# Reading an antibody interface with a tail assembly chaperone

The starting design is an antibody Fv modelled against a tail assembly chaperone from Bifidobacterium pseudolongum.

Target: MTAKQTATVFDQDKPKTITSCGVKVTLSPAVFDDWRIVEMIADMQDGDNTSPQLLVRFLRTLLGRDQYERAMRELEEEDGRLPVETVTGFLTGLMEGIDPNS

Starting design: VH: EVQLVESGGGLVQPGGSLRLSCAASGFTIRNYLMNWVRQAPGKGLEWVGEIGIPDNPDTTHYAESVKGRFTISRDDSKNSLYLQMNSLKTEDTAVYYCARIPPIFDRFFNDDLNKAPWGQGTTVTVSS VL: DIVMTQTPLSLSVTPGQPASISCKSSQSLVNFFSSTLLNWVLQKPGQSPQRLIYEVSNRDSGVPDRFSGSGSGTDFTLKISRVEAEDVGVYYCMQSRGPLTFGQGTKLEIK

Predicted starting complex, target first:
Amino acid sequence: MTAKQTATVFDQDKPKTITSCGVKVTLSPAVFDDWRIVEMIADMQDGDNTSPQLLVRFLRTLLGRDQYERAMRELEEEDGRLPVETVTGFLTGLMEGIDPNS
Amino acid sequence: EVQLVESGGGLVQPGGSLRLSCAASGFTIRNYLMNWVRQAPGKGLEWVGEIGIPDNPDTTHYAESVKGRFTISRDDSKNSLYLQMNSLKTEDTAVYYCARIPPIFDRFFNDDLNKAPWGQGTTVTVSS
Amino acid sequence: DIVMTQTPLSLSVTPGQPASISCKSSQSLVNFFSSTLLNWVLQKPGQSPQRLIYEVSNRDSGVPDRFSGSGSGTDFTLKISRVEAEDVGVYYCMQSRGPLTFGQGTKLEIK
């Protein structure tokens, strides 16, 4: 099951462009063969680990510095705030693009 | 706090149309995958459809039993979810719920956002 | 579509006795993050559904610790260590790995 699911997620061998919350990003398959991504996923599985910093580091590593900074600017509200709910929604939409539910 | 309220149910003849509304409060609806679920009298829960995090265009999925007849939409300015039901059949008779399933990420930030609210439901009766 | 199969469909339990409900999915419910997206939902008489347990074993706020969930992959169990009168209703397993699907429901009644 886990191996089959991993193969499904990584069946794509070229960069994929995903739009979430109106923000467009490009993800390389190589980012999912990154030990730091694997480590962060494992840490999320630890039921005691609910640190927001884990999600922030995950998102930064997933997008890389330049895309992350641009994405955060594009997500800002009209008043200049960047609510946590907006960023977690953005991350949810990215994951839907990577691992579609249907 | 975190709350969903459905409305717009009623009695309609087969072939008719009806639009259901779901008003959200305590959270911003566009940040969540939202669902419509129905329950026919004396029956279990049946998924109707979903609308995902905003895309261009928005991604929606529907149960085969309603595909082509029902349309889910969202109005961010009113923080509301809608279900447009066309070509209604007697088997569409049910209580309709909207539901939010929080993403796994919400448990890292706020217990209120990790809630999975369902509305109180609105009743649709399709009969001749 | 991910098919969810619940057993039993009906339970009649003497207060204070345990109850156990089984749920089986037609596919793995494990997502990209290795989270298993199996939920338990209770619909009390005359009420809307309410989630009890998410990600197999995590109780929602306010859910008594006599409720516990377990399982992995495709086989899941909800246990109530000591059934109380307030536990009556219909229990559904629900997967959120893809478009939501529900088990048939298990009606819990007090004997």

Numbering is sequential along each chain. The Fv sits mainly on helices. Heavy-chain CDR-H1 gathers around target E85, CDR-H2 reaches target C21, T92 and G93, and CDR-H3 lays three phenylalanines around target L55. Light-chain CDR-L1 covers target I41, M44, F58 and M95.

Nothing here is measured in a lab: the structures are predicted, and each effect is judged from a computed rating of the interface. Each candidate is built on and compared with the reference, the best design so far.

## Heavy-chain F27N + D55Y

Q: What do heavy-chain F27N + D55Y do at the rim of the interface?

A: The candidate scores below the reference and is dropped. Beforehand, F27 in CDR-H1 only grazes target E85, as D55 in CDR-H2 does target T19. The variant cannot be placed reliably, and such faint contacts do not explain the loss.

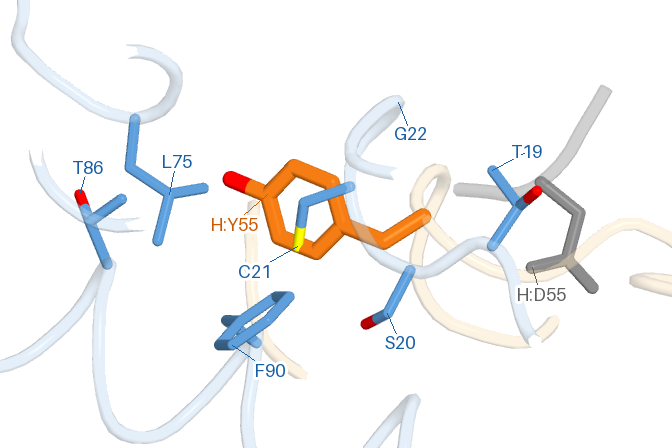
Heavy-chain D55Y is laid onto the earlier pose near target T19 and S20, with the old side chain gray, the new one orange and target residues blue. These views use one predicted model apiece and draw its polar contacts as dashes; some don't hold up in repeat predictions, and the text doesn't count them.

## Heavy-chain R30K + Y32V and light-chain F33I

Q: How do heavy-chain R30K + Y32V and light-chain F33I fare?

A: They are expected to reduce affinity and are not kept. Heavy-chain R30 is peripheral, but heavy-chain Y32 hydrogen-bonds to target E85, and light-chain F33 lies against target I41, M44, F58 and M95. Losing either ring could matter, though the variant has no dependable pose to inspect.

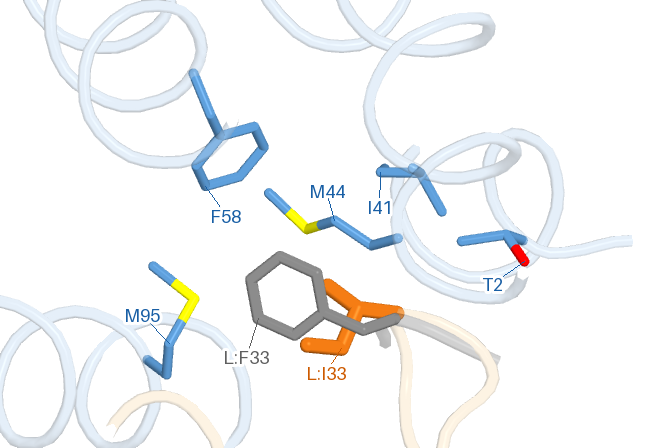
Light-chain F33I is shown with target I41, M44, F58 and M95.

## Light-chain Q27M + G98N

Q: What follows from light-chain Q27M + G98N?

A: The pair is predicted to be neutral, so the reference stays. Position 27 makes no lasting contact either way. In CDR-L3, N98 gains a hydrogen bond to target N101, while light-chain R97 loses its salt bridge to target D99, possibly an even trade.

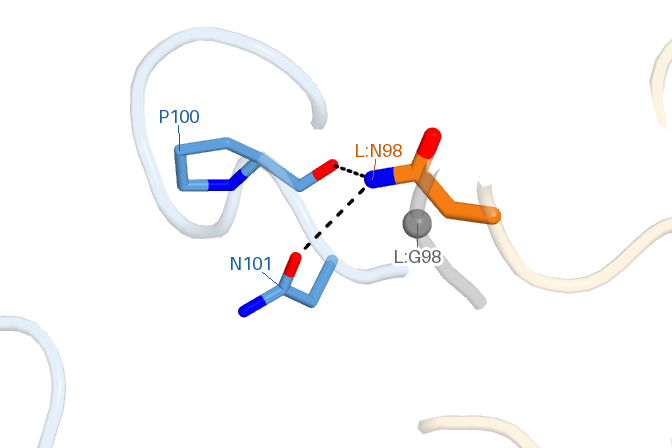
Light-chain G98N appears beside target P100 and N101.

## Heavy-chain F105W + D106F and light-chain F32M

Q: What is the effect of heavy-chain F105W + D106F with light-chain F32M?

A: The candidate scores about level with the reference and is set aside. In CDR-H3, W105 hydrogen-bonds to target T92 and F106 rests on target T88. Light-chain M32 gives up target I41, F58 and M95 while reaching D99. Gains and losses may cancel.

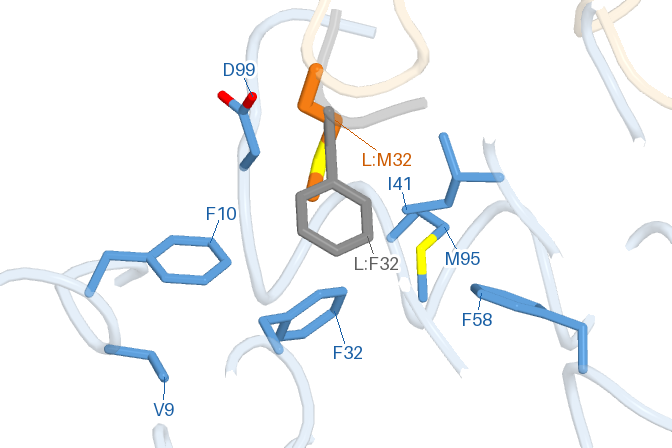
Light-chain F32M is shown among target F32, I41, F58, M95 and D99.

## Light-chain F32I

Q: How does light-chain F32I do alone?

A: It is predicted to be deleterious and is discarded. The phenylalanine spans a hydrophobic patch of target F32, I41, F58 and M95. Shorter, beta-branched isoleucine may lack the reach of phenylalanine or flexible methionine, although its pose is too uncertain to confirm this.

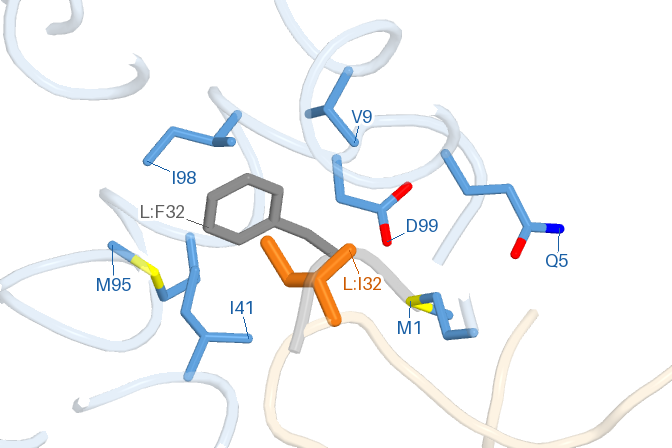
Light-chain F32I is drawn with target V9, I41, M95 and I98.

## Heavy-chain D106F and light-chain F33L

Q: What comes of pairing heavy-chain D106F with light-chain F33L?

A: The pair is expected to enhance affinity and joins the reference. Heavy-chain F106 settles against target T88, which the aspartate hardly reaches. Light-chain L33 keeps target I41, F58 and the backbone hydrogen bond to Q45, but releases M44 and M95. A ring plausibly suits this largely nonpolar surface better than a charge, yet neither substitution is tested alone.

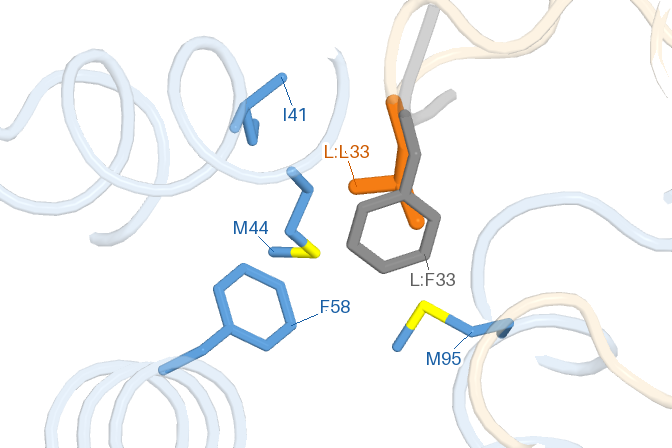
Light-chain F33L is shown with target I41, M44, F58 and M95.

## Heavy-chain P54A

Q: What does heavy-chain P54A do in CDR-H2?

A: It scores above the reference and is carried forward. Position 54 exchanges its backbone hydrogen bond to target C21 for one to target E96. Heavy-chain D55 now pairs backbone to backbone with target T19, heavy-chain I53 reaches target G89, and heavy-chain N31 hydrogen-bonds to target E85. Alanine has the amide hydrogen and backbone freedom that proline lacks, which probably lets the loop reseat.

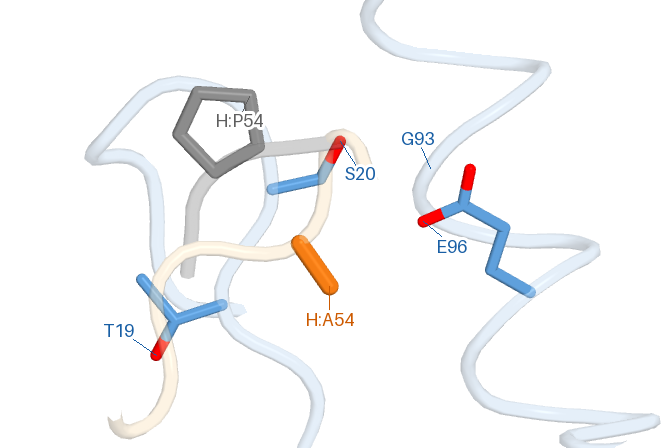
Heavy-chain P54A is shown near target T19, G93 and E96, with the old binder laid onto the new pose.

## Light-chain F32M

Q: How does light-chain F32M behave by itself?

A: Its predicted effect is neutral, and phenylalanine stays. Methionine holds target F32, I98 and D99 while letting go of V9 and M95. A long, flexible hydrophobic side chain apparently stands in for the ring where isoleucine does not.

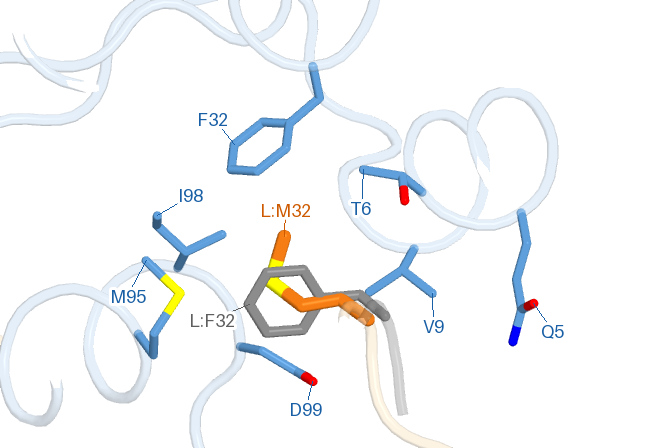
Light-chain F32M appears among target V9, F32, M95, I98 and D99.

## Heavy-chain G52R + P103K and light-chain S35T

Q: Where do heavy-chain G52R + P103K and light-chain S35T rank?

A: Together they are predicted to be beneficial, and all three are kept. Heavy-chain R52 lies against target E96, and heavy-chain N56 gains hydrogen bonds to the target strand's backbone at T17 and T19. In CDR-H3, K103 leaves target T92, I104 picks up target M95, and F105 leaves target L55. Light-chain T35 loses the serine's bond to target Q45. A fuller CDR-H2 grip may outweigh the losses, but the credit belongs to the set.

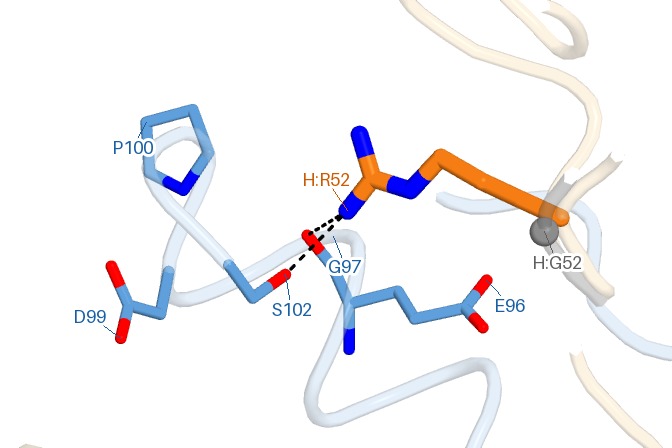
Heavy-chain G52R is drawn with target E96, G97 and D99.

## Light-chain N31Y + S34F

Q: What happens when light-chain N31Y + S34F add two rings to CDR-L1?

A: Predicted affinity is about unchanged, and neither is retained. Y31 meets target D99 and S102, while F34 trades a hydrogen bond to target Q45 for contact with V38, I41 and A42. Touching more residues need not improve a design.

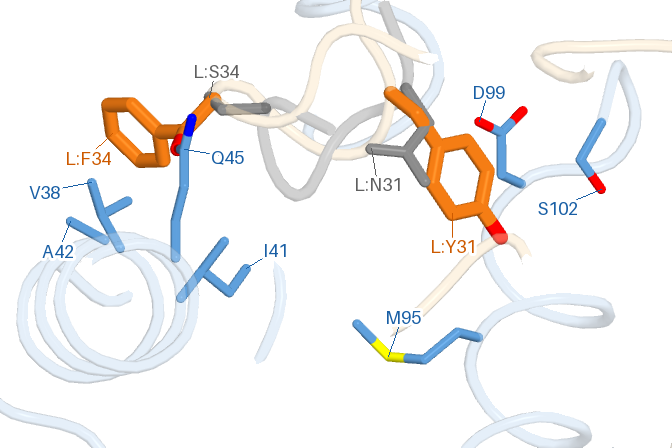
Light-chain N31Y + S34F are shown with target V38, I41, A42, Q45, D99 and S102.

## Heavy-chain I53F + N56I and light-chain F32W

Q: How do heavy-chain I53F + N56I and light-chain F32W compare?

A: This candidate scores far below the reference, which stands. Heavy-chain F53 loses target G89 and E96, I56 has no side-chain amide to bond with the target strand, and heavy-chain R52 and A54 both release target E96. Light-chain W32 still makes broad contact. That suggests CDR-H2 is the trouble, without clearing the tryptophan.

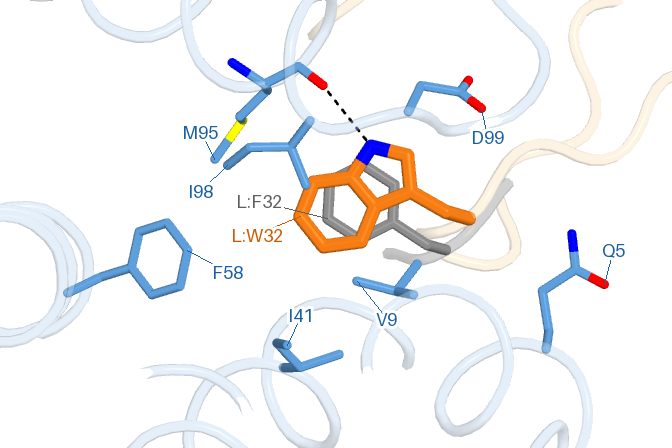
Light-chain F32W appears with target V9, I41, M95, I98 and D99.

## Heavy-chain F105V and light-chain L33F

Q: What results from heavy-chain F105V with light-chain L33F?

A: The combination is predicted to be neutral and is not adopted. By now heavy-chain F105 merely brushes target T50, so its ring seems dispensable, and V105 bonds to T50 through its backbone. Light-chain F33 contacts target M44, F58 and M95 in place of the leucine's contact with I41.

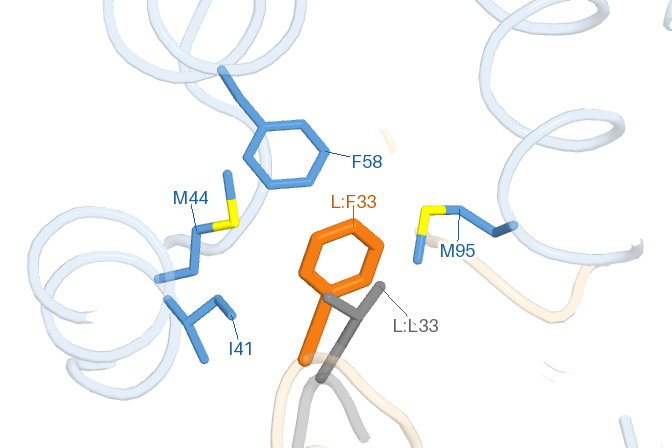
Light-chain L33F is drawn beside target I41, M44, F58 and M95.

## Heavy-chain L33P + R52Q

Q: What do heavy-chain L33P + R52Q do around target E96?

A: They are expected to reduce affinity, so the reference holds. P33 touches target T92 and E96, and Q52 keeps E96 while bonding to the backbone of target S102. However, heavy-chain I53 loses its packing against E96, and heavy-chain N56 loses both strand hydrogen bonds. Those losses, or removing a positive charge beside a glutamate, may outweigh the gains.

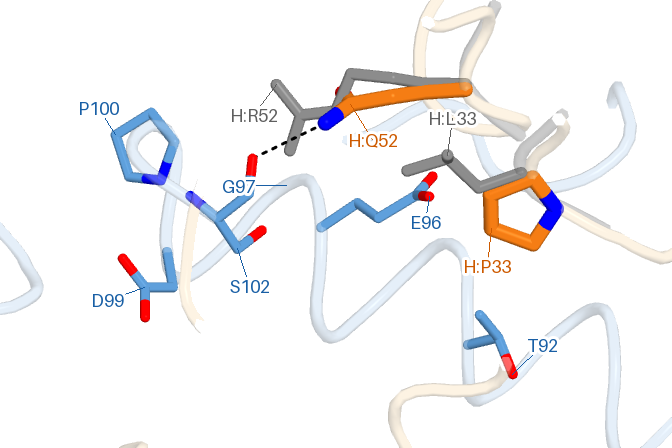
Heavy-chain L33P + R52Q are shown with target T92, E96 and S102.

## Heavy-chain Y32K

Q: How does heavy-chain Y32K fare opposite target E85?

A: It scores below the reference, and tyrosine remains. Lysine replaces the tyrosine's hydrogen bond with a salt bridge to E85. A flexible ion pair competing with water may be worth less than a rigid ring presenting a hydroxyl, though the contacts alone do not account for the result.

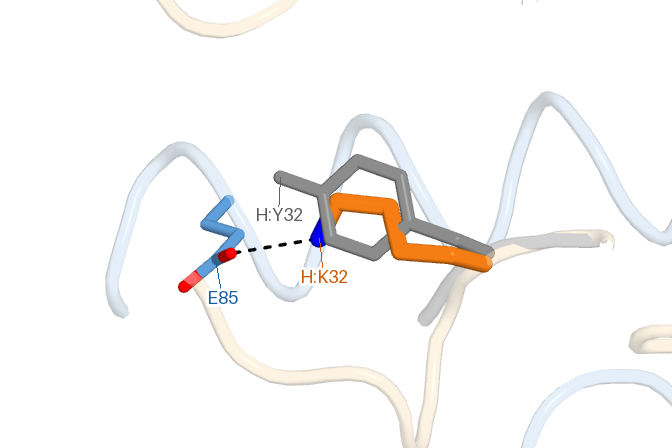
Heavy-chain Y32K is drawn with target E85.

## Heavy-chain I53H + N56R + F108Y

Q: What is the outcome of heavy-chain I53H + N56R + F108Y?

A: The set is predicted to be strongly deleterious and is rejected. The pose shifts: H53 contacts target C21 and loses E96, R56 leaves the target strand, and Y108 moves from target S51 and P52 to L55 and T88. Heavy-chain R52 and A54 again release E96. New CDR-H3 contacts apparently do not compensate, but no single substitution can be blamed.

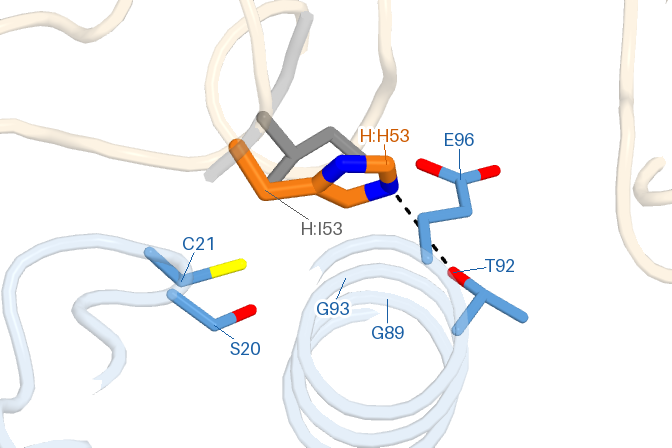
Heavy-chain I53H appears with target C21, G89, G93 and E96.

## Heavy-chain N56E and light-chain S34G

Q: What changes with heavy-chain N56E and light-chain S34G?

A: The candidate scores about the same as the reference and is not kept. Heavy-chain E56 gives up the hydrogen bonds to target T17 and T19, and light-chain G34 loses target Q45. The contacts do not explain this tolerance, which cautions against blaming earlier declines on heavy-chain N56 alone.

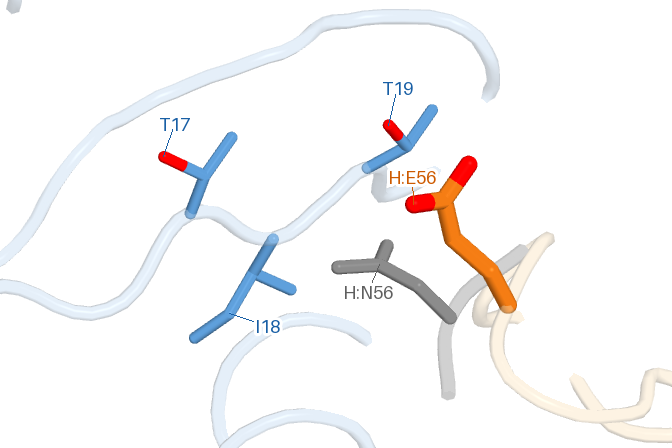
Heavy-chain N56E is shown beside target T17, I18 and T19.

## The best design and what the target wants

The best design carries heavy-chain G52R + P54A + P103K + D106F and light-chain F33L + S35T. It scores far above the start, with a confidently predicted interface.

Final design: VH: EVQLVESGGGLVQPGGSLRLSCAASGFTIRNYLMNWVRQAPGKGLEWVGEIRIADNPDTTHYAESVKGRFTISRDDSKNSLYLQMNSLKTEDTAVYYCARIPKIFFRFFNDDLNKAPWGQGTTVTVSS VL: DIVMTQTPLSLSVTPGQPASISCKSSQSLVNFLSTTLLNWVLQKPGQSPQRLIYEVSNRDSGVPDRFSGSGSGTDFTLKISRVEAEDVGVYYCMQSRGPLTFGQGTKLEIK

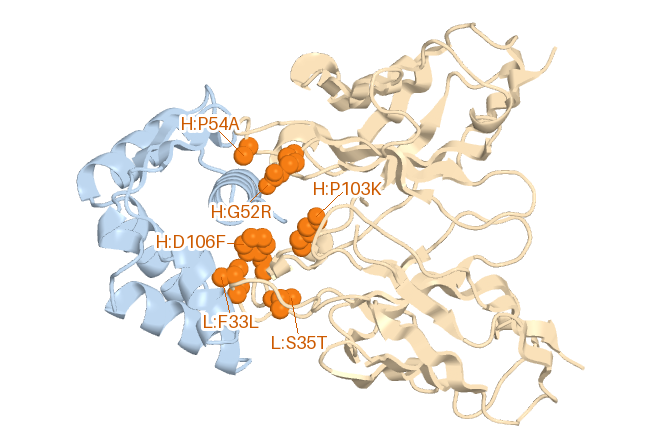
The whole final complex shows the target in pale blue, the binder in pale orange and side chains that differ from the start as orange spheres.

The predictions favor a CDR-H2 seated between target E96 and the T17 to T19 strand. That means alanine over proline at heavy-chain 54, the only gain shown in isolation, alongside heavy-chain R52 and I53. Both of the steepest declines include a ring at heavy-chain 53 and loss of this loop's hold on E96, although other substitutions accompany them.

Hydrophobic side chains are favored on the helices: heavy-chain I104 against target T92 and M95, heavy-chain F106 and F109 around target L55, and heavy-chain F108 by target P52. Light-chain 32 does best with phenylalanine or methionine, and light-chain 33 appears to accept leucine or phenylalanine. Among polar contacts, tyrosine is preferred at heavy-chain 32 facing target E85, while the hydrogen bonds of heavy-chain N56 and light-chain S34 look negotiable.

The predictions argue against isoleucine at light-chain 32, lysine at heavy-chain 32, and combinations that gain local contacts while pulling CDR-H2 away from target E96.